Biochemist: The target is a Cupin 2 conserved barrel domain-containing protein from a Gemmatimonadota bacterium: MAVVSGDPGKAGPFTVELAMPNGYRILPHFHPTDETVEVKKGTLLVGMGDTFDAAKAKPMAVGEKGSMAANAHHFAAAKGTTLISVTAMGPFGMTYVNPADDPQKQPAKP

The starting binder is a nanobody, numbered sequentially along its chain: QVQLQESGGGLVQAGGSLRLSCAASGTIDNILVTGWYRQAPGKEREFVAAIIEGGSTGYADSVKGRFTISRDNAKNTVYLQMNSLKPEDTAVYYCAVKKSSPGTSGIYNYWGQGTQVTVSS

Predicted complex (target, then binder):
């Protein structure tokens, strides 16, 4: 993740970019503020709900933008090497529907 | 590529109101964020209010409940309604736009020239 504008920890708008390999999964989670996602490269599959299910996800192609309301539970996956931007109001955060899914609470894998 | 023209600043008594306008022209596609920032003498520029393409708005704690940001897409203009003004709101107010480009990493920032707001006690 790279911050390209603003500061997600402070009040005010920010933009971050996320680079994801093919098949990368963002498990069900939610944010305290609305977010806007733009696909810069690859394809992002986006779905709603508390259970990751790629069959329920809708694709977003390069140049497409989507909005996700604050506190809406959603998940995503990368199809191909994917780059997205996320624009939102800070302070921002990410809460996993299942806390065990948080990558920061998991051991690093070789 | 984007030109920003602020207007509506001036001198006002404490408790008064002003409405700032920011008109955008030029290559105005793919604007993600339009916002207002301010800089008082001897201080760093600080965030005031912003509106994101999808309509979400945000405010600095110091202005919440007093300031309202809004957008008129037909005029490519963003407004800042400032009510219940205080002497500490005195600053140069800048309009800023953050613009993206599909298929390219990064974001382009554009700034206006600024408009002075002075709130007397």
């Amino acid at each position: 993740m790279a911050v390209v504008s603003g500061d997600p920890g402070k009040a005010g708008p920010f933009t971050v970019e996320l680079a994801m390999p093919n098949g990368y999964r963002i498990l069900p989670h939610f944010h305290p503020t609305d977010e806007t996602v733009e696909v810069k490269k690859g394809t992002l599959l986006v779905g709603m709900g508390d259970t990751f299910d790629a069959a329920k996800a809708k694709p977003m192609a390069v140049g497409e933008k989507g909005s996700m309301a604050a506190n809406a539970h959603h998940f995503a996956a990368a199809k191909g090497t994917t780059l997205i931007s996320v624009t939102a109001m800070g302070p921002f955060g990410m809460t996993y529907v299942n806390p065990a899914d948080d990558p920061q609470k998991q051991p690093a894998k070789p | 590529q984007v030109q920003l023209q602020e207007s509506g600043g001036g001198l006002v008594q404490a408790g008064g109101s002003l409405r700032l306008s920011c008109a955008a022209s030029g290559t105005i596609d793919n604007i993600l964020v339009t916002g207002w920032y301010r800089q008082a003498p001897g201080k760093e520029r600080e965030f005031v209010a912003a509106i994101i393409e999808g309509g979400s708005t945000g405010y600095a704690d110091s202005v919440k409940g007093r300031f309202t940001i809004s957008r008129d897409n037909a005029k490519n203009t963003v407004y800042l309604q400032m009510n219940s003004l205080k002497p500490e709101d005195t600053a140069v107010y800048y309009c800023a736009v953050k613009k993206s480009s599909p298929g390219t990493s990064g974001i382009y920032n554009y700034w206006g020239q600024g408009t002075q707001v002075t709130v007397s006690s």

Structural biologist: All structures and binding effects here are computed estimates, untested by experiment.

Biochemist: In the binder's CDR3, Gly106 makes a backbone hydrogen bond to target Glu17. Is G106A likely to gain or lose affinity?

Structural biologist: It is predicted to lose affinity. Ala106 has no steady contact, and the binder also loses Ser100's hydrogen bond to target Glu38 and Ile107's packing against target Thr15. The loop may need glycine's small size or backbone freedom. The starting design remains our template.

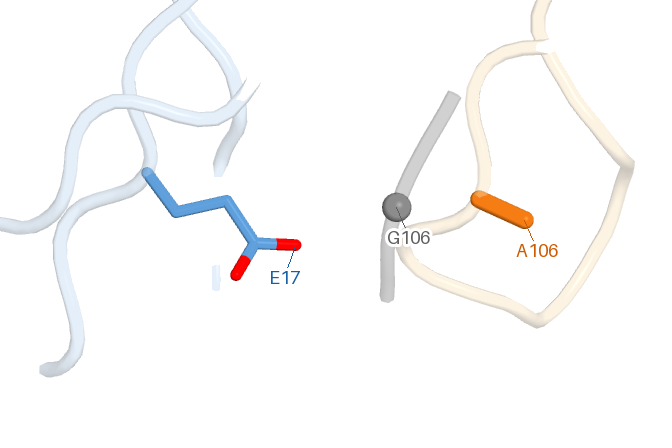
G106A near target Glu17, with the old side chain in gray, the new one in orange and the target in blue. These views use one predicted model apiece and draw its polar contacts as dashes; the text counts only contacts that most of the models share.

Biochemist: Binder Pro102 only grazes target Glu38 and Gly63. Does P102G bind more tightly or more loosely than the template?

Structural biologist: More loosely, by prediction. Gly102 brushes target Glu38 and Lys40, and such faint contacts don't explain the decline.

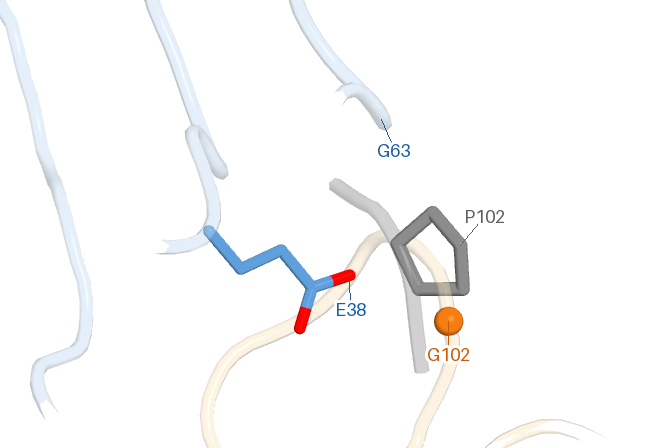
P102G with target Glu38 and Gly63.

Biochemist: Binder Ser101 has a backbone hydrogen bond to target Lys40. How is binding affected by S101Q?

Structural biologist: Hardly at all in the model, so the template stays. Gln101 keeps the bond, plausibly because it doesn't involve this side chain.

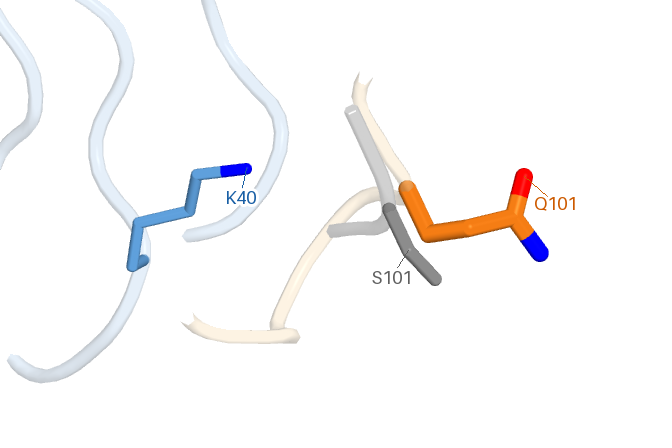
S101Q with target Lys40.

Biochemist: Binder Asn30 in CDR1 lightly touches target Lys65, and Gly58 in CDR2 grazes target Met89. What would you anticipate from N30S with G58R?

Structural biologist: A large decline in predicted binding. The variant has no reliable placement on the target, so I can't describe new contacts. Arginine may be too large for glycine's space, but neither mutation is isolated.

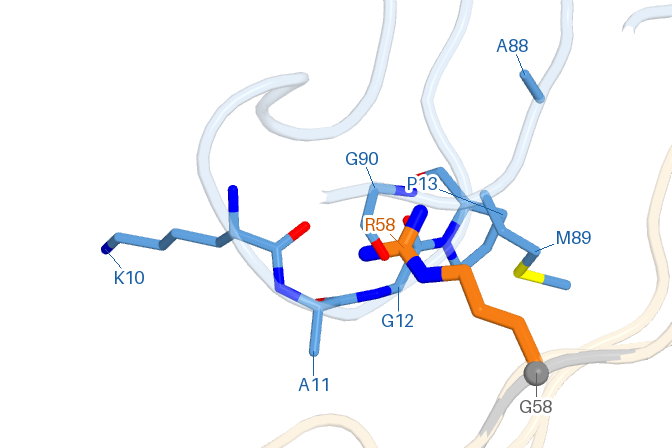
G58R laid onto the template's pose, with target residues including Ala11, Pro13 and Met89.

Biochemist: Binder Ile52 rests against target Thr87, Ala88 and Met89, while binder Ser100 hydrogen-bonds to target Glu38. Is I52Y with S100D likely to gain or lose affinity?

Structural biologist: It is predicted to lose a great deal, and no convincing pose emerges. Tyrosine could crowd that strand and aspartate could repel Glu38. Either or both may be responsible.

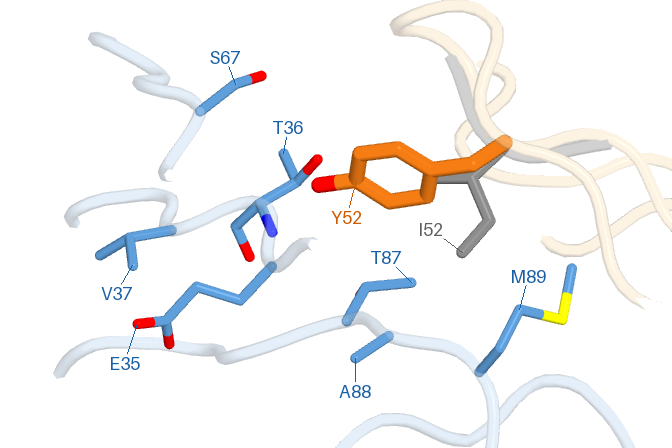
I52Y laid onto the template's pose, with target residues including Thr36, Thr87, Ala88 and Met89.

Biochemist: Ala50 in the binder's CDR2 sits against target Pro13. Does A50L bind more tightly or more loosely?

Structural biologist: Far more loosely, the prediction says, with no dependable bound arrangement. I infer that the space by Pro13 fits a methyl group and little more.

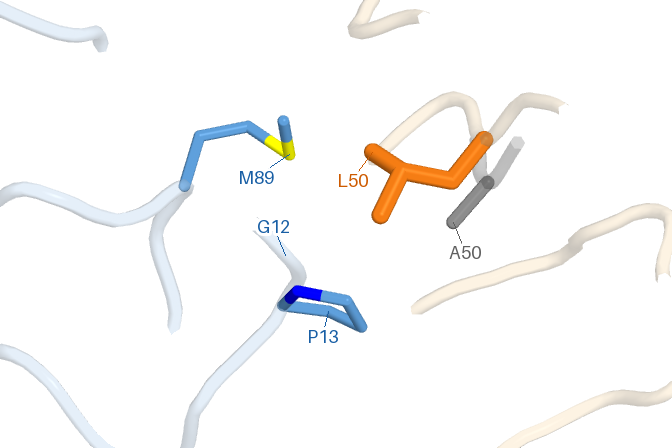
A50L with target Gly12, Pro13 and Met89.

Biochemist: Binder Gly54, also in CDR2, has no steady target contact. How is binding affected by G54F?

Structural biologist: Positively, in the model. Phe54 lies against target Thr36, Lys65, Gly66 and Ser67, and binder Leu32 gains contact with target Thr87. Because Gly66 has no side chain, these strands probably offer a flat surface for the ring. This variant becomes the template.

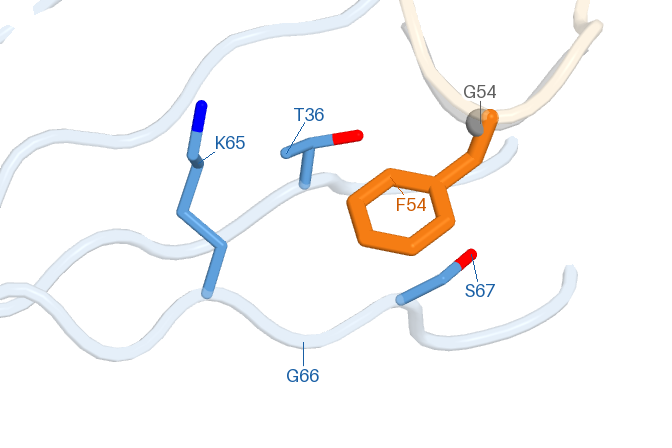
G54F with target Thr36, Lys65, Gly66 and Ser67.

Biochemist: Binder Ser56 touches target Asp34 and hydrogen-bonds to it. What would you expect from S56D?

Structural biologist: A decline in computed binding. Asp56 still touches Asp34, but the hydrogen bond gives way to two neighboring negative charges, which probably repel. Binder Leu32 also loses contact with target Thr87.

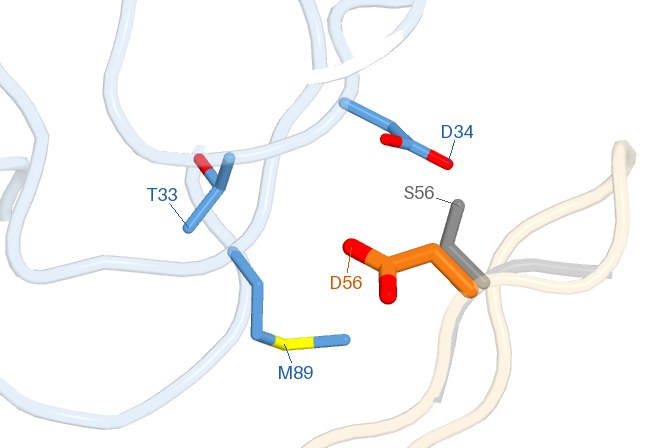
S56D with target Thr33, Asp34 and Met89.

Biochemist: Take that same serine, along with binder Asn30 and its faint contact with target Lys65. Is N30G with S56A likely to gain or lose affinity?

Structural biologist: Likely neither; predicted affinity holds, and the template is unchanged. Gly30 still grazes Lys65, and Ala56 rests on target Asp34 without a hydrogen bond. That bond looks dispensable, though the two mutations could offset each other.

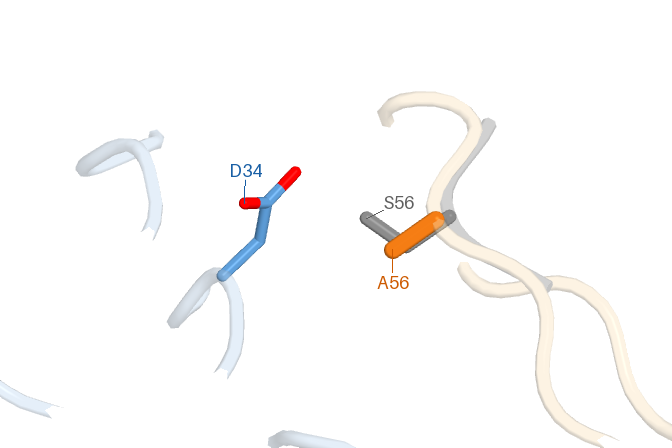
S56A with target Asp34.

Biochemist: Binder Tyr59 just reaches target Ala11, and binder Gly106 has its backbone bond to target Glu17. Does Y59K with G106Q bind more tightly or more loosely?

Structural biologist: Much more loosely, as modeled. Neither new residue keeps a steady target contact. Losing the Glu17 bond echoes G106A and suggests again that the loop needs glycine, although Y59K may contribute.

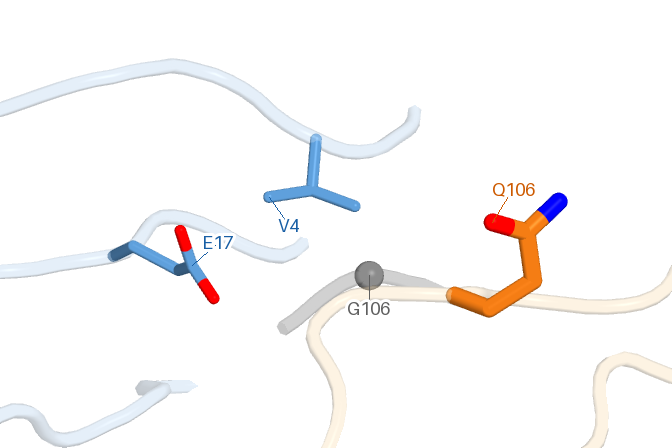
G106Q with target Val4 and Glu17.

Biochemist: Thr104 in the binder's CDR3 makes a backbone hydrogen bond to target Lys40. How does T104S affect binding?

Structural biologist: It doesn't, really, according to the prediction. Ser104 makes the same bond, so threonine's extra methyl seems unimportant. The template keeps threonine.

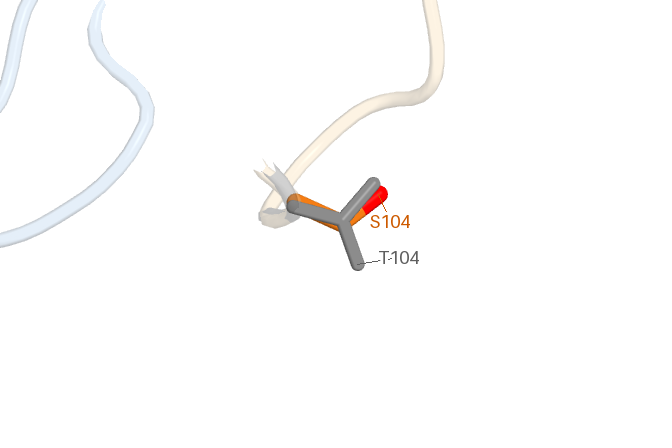
T104S, with no target residue close enough to be drawn.

Biochemist: Return to binder Ile52, against target Thr87, Ala88 and Met89. What would you anticipate from I52L?

Structural biologist: A predicted improvement, and it joins the template. Leu52 packs against Ala88 and Met89. Binder Phe47 gains contact with target Met89, and binder Pro102 with target Gly63, while binder Leu32 and Ile107 lose target Thr87 and Val4, respectively. Branching farther from the backbone may let the surfaces settle together better, but this mixed exchange doesn't establish the cause.

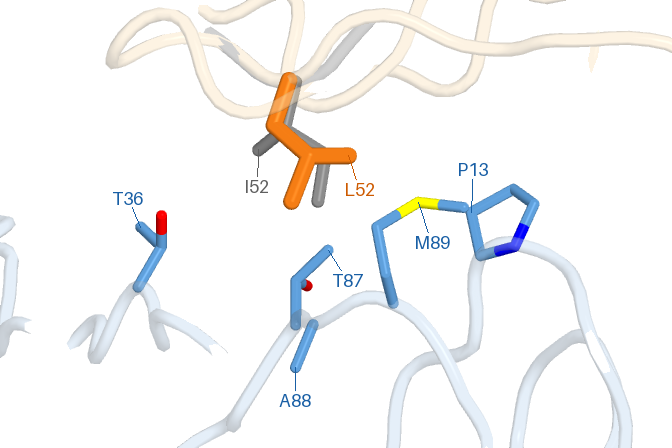
I52L with target Pro13, Thr36, Thr87, Ala88 and Met89.

Biochemist: Binder Phe54 covers the patch around target Gly66, and binder Gly106 bonds to target Glu17. Is F54E with G106A likely to gain or lose affinity?

Structural biologist: A large loss is predicted. Glu54 gives up the ring's packing and brings a negative charge near target Asp34, while Ala106 has no stable contact. Binder Asn30 loses a hydrogen bond to target Lys65, and binder Phe47 and Ala50 lose target Met89, though binder Ile107 regains target Val4. G106A is unfavorable alone, so both mutations plausibly contribute.

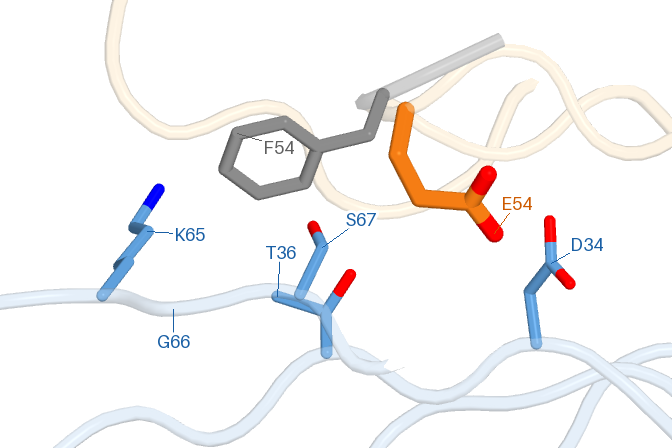
F54E with target Asp34, Thr36, Lys65, Gly66 and Ser67.

Biochemist: In the template, Ala50 now touches both Pro13 and Met89 of the target. Does A50F bind more tightly or more loosely?

Structural biologist: Far more loosely, by prediction. Phe50 reaches target Gly12, Pro13 and Met89, but binder Leu52 loses its hold on target Ala88 and Met89. The ring seems to prop its neighbor away from the surface, which fits the size limit suggested by A50L.

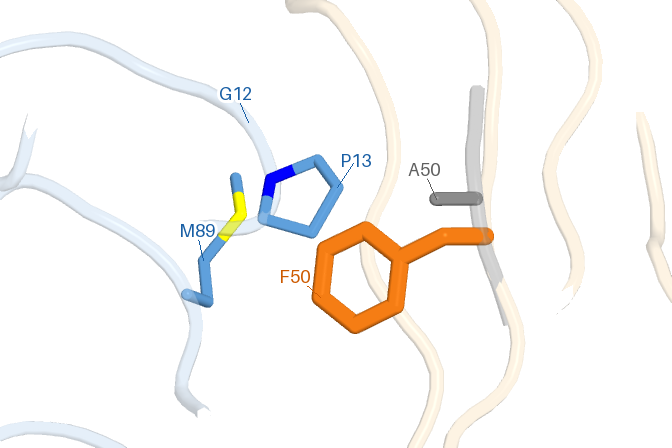
A50F with target Gly12, Pro13 and Met89.

Biochemist: Binder Phe54 contacts target Thr36, Lys65, Gly66 and Ser67, and binder Tyr59 skims target Ala11. How is binding affected by F54W with Y59N?

Structural biologist: Negatively, in the model. Trp54 keeps that patch except for Lys65, and Asn59 has no steady contact. Binder Phe47 and Pro102 lose target Met89 and Gly63, respectively. The larger ring may fit less well, but I can't separate that from the loss of tyrosine.

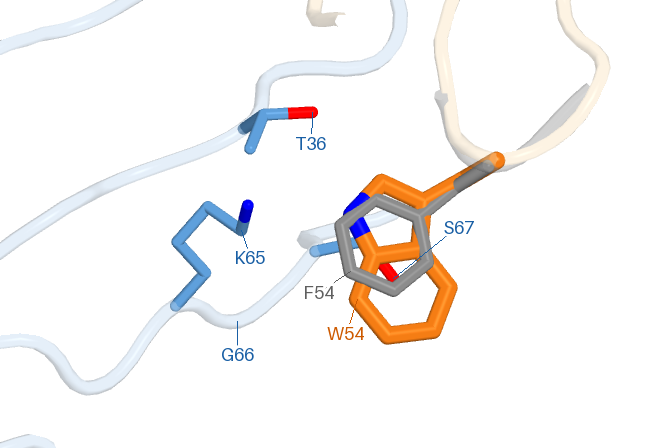
F54W with target Thr36, Lys65, Gly66 and Ser67.

Biochemist: Binder Ser101 has its backbone bond to target Lys40, and binder Pro102 leans on target Gly63. What would you expect from S101K with P102G?

Structural biologist: An improvement in predicted binding, so both enter the template. Lys101 only brushes Lys40, and Gly102 now makes the backbone bond. The loop may rearrange to allow this. P102G alone is unfavorable in the starting design, so any benefit from it seems to depend on Lys101 or the intervening CDR2 mutations.

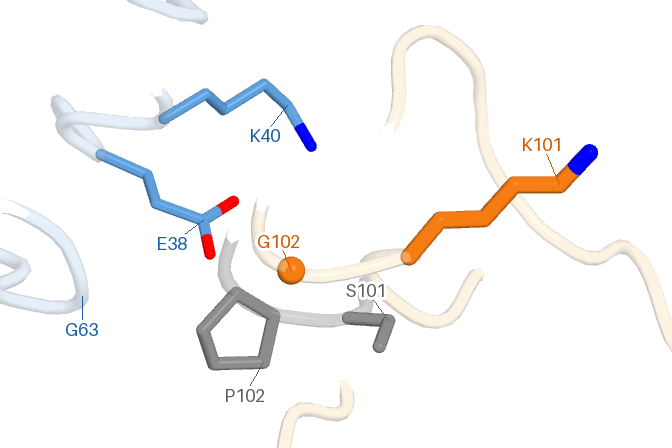
S101K and P102G with target Glu38, Lys40 and Gly63.

Biochemist: Binder Phe54 still lies across target Thr36 and Lys65 through Ser67. Is F54A likely to gain or lose affinity?

Structural biologist: It is expected to lose affinity. Ala54 merely grazes Ser67, and binder Phe47 loses target Met89, although binder Ile107 picks up target Val4. A methyl group apparently can't replace the ring's broad contact, so Phe54 stays.

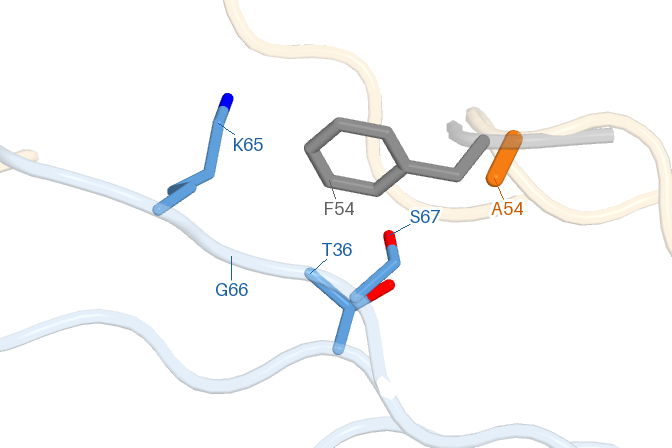
F54A with target Thr36, Lys65, Gly66 and Ser67.

Biochemist: Which design comes out best overall?

Structural biologist: The one carrying I52L, G54F, S101K and P102G. It is predicted to bind far better than the start, with a confidently modeled interface: QVQLQESGGGLVQAGGSLRLSCAASGTIDNILVTGWYRQAPGKEREFVAAILEFGSTGYADSVKGRFTISRDNAKNTVYLQMNSLKPEDTAVYYCAVKKSKGGTSGIYNYWGQGTQVTVSS

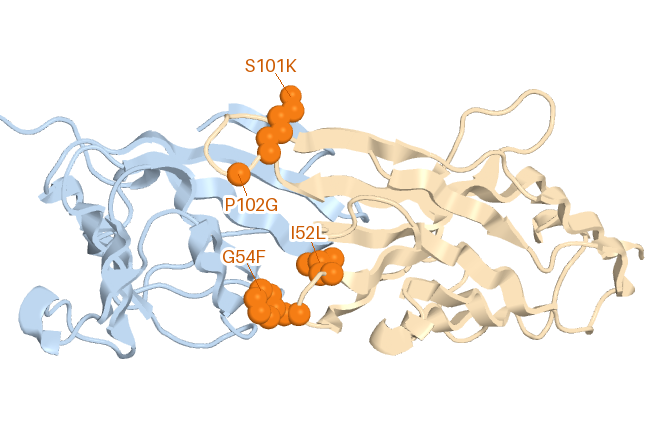
The final complex, with the target in pale blue, the binder in pale orange and side chains that differ from the start as orange spheres.

Biochemist: So what does this target want from a binder?

Structural biologist: The predictions favor closely fitted nonpolar side chains in CDR2. That means phenylalanine at 54 over target Thr36 and Lys65 through Ser67, leucine at 52 against target Thr87 through Met89, and a small alanine at 50 by target Pro13. Binder Val33 and framework Phe47 also pack against Pro13, and binder Glu53 forms a salt bridge with target Lys65, though no variant probes those three.

CDR3 supplies hydrogen bonds. Binder Lys98 bonds to target Ser5, binder Ser100 to target Glu38, binder Gly102 and Thr104 to target Lys40, and binder Ser105 and Gly106 to target Glu17. The models favor glycine at 106, and Lys101 with Gly102 as a pair, while tolerating serine at 104.

They argue against bulk at binder position 50, removing the ring at 54, and negative charge near target Asp34, where a small neutral residue suits binder position 56. Tyr52, Arg58, Asp100 and replacements for Tyr59 in the binder also look risky, but that evidence comes only from paired mutations.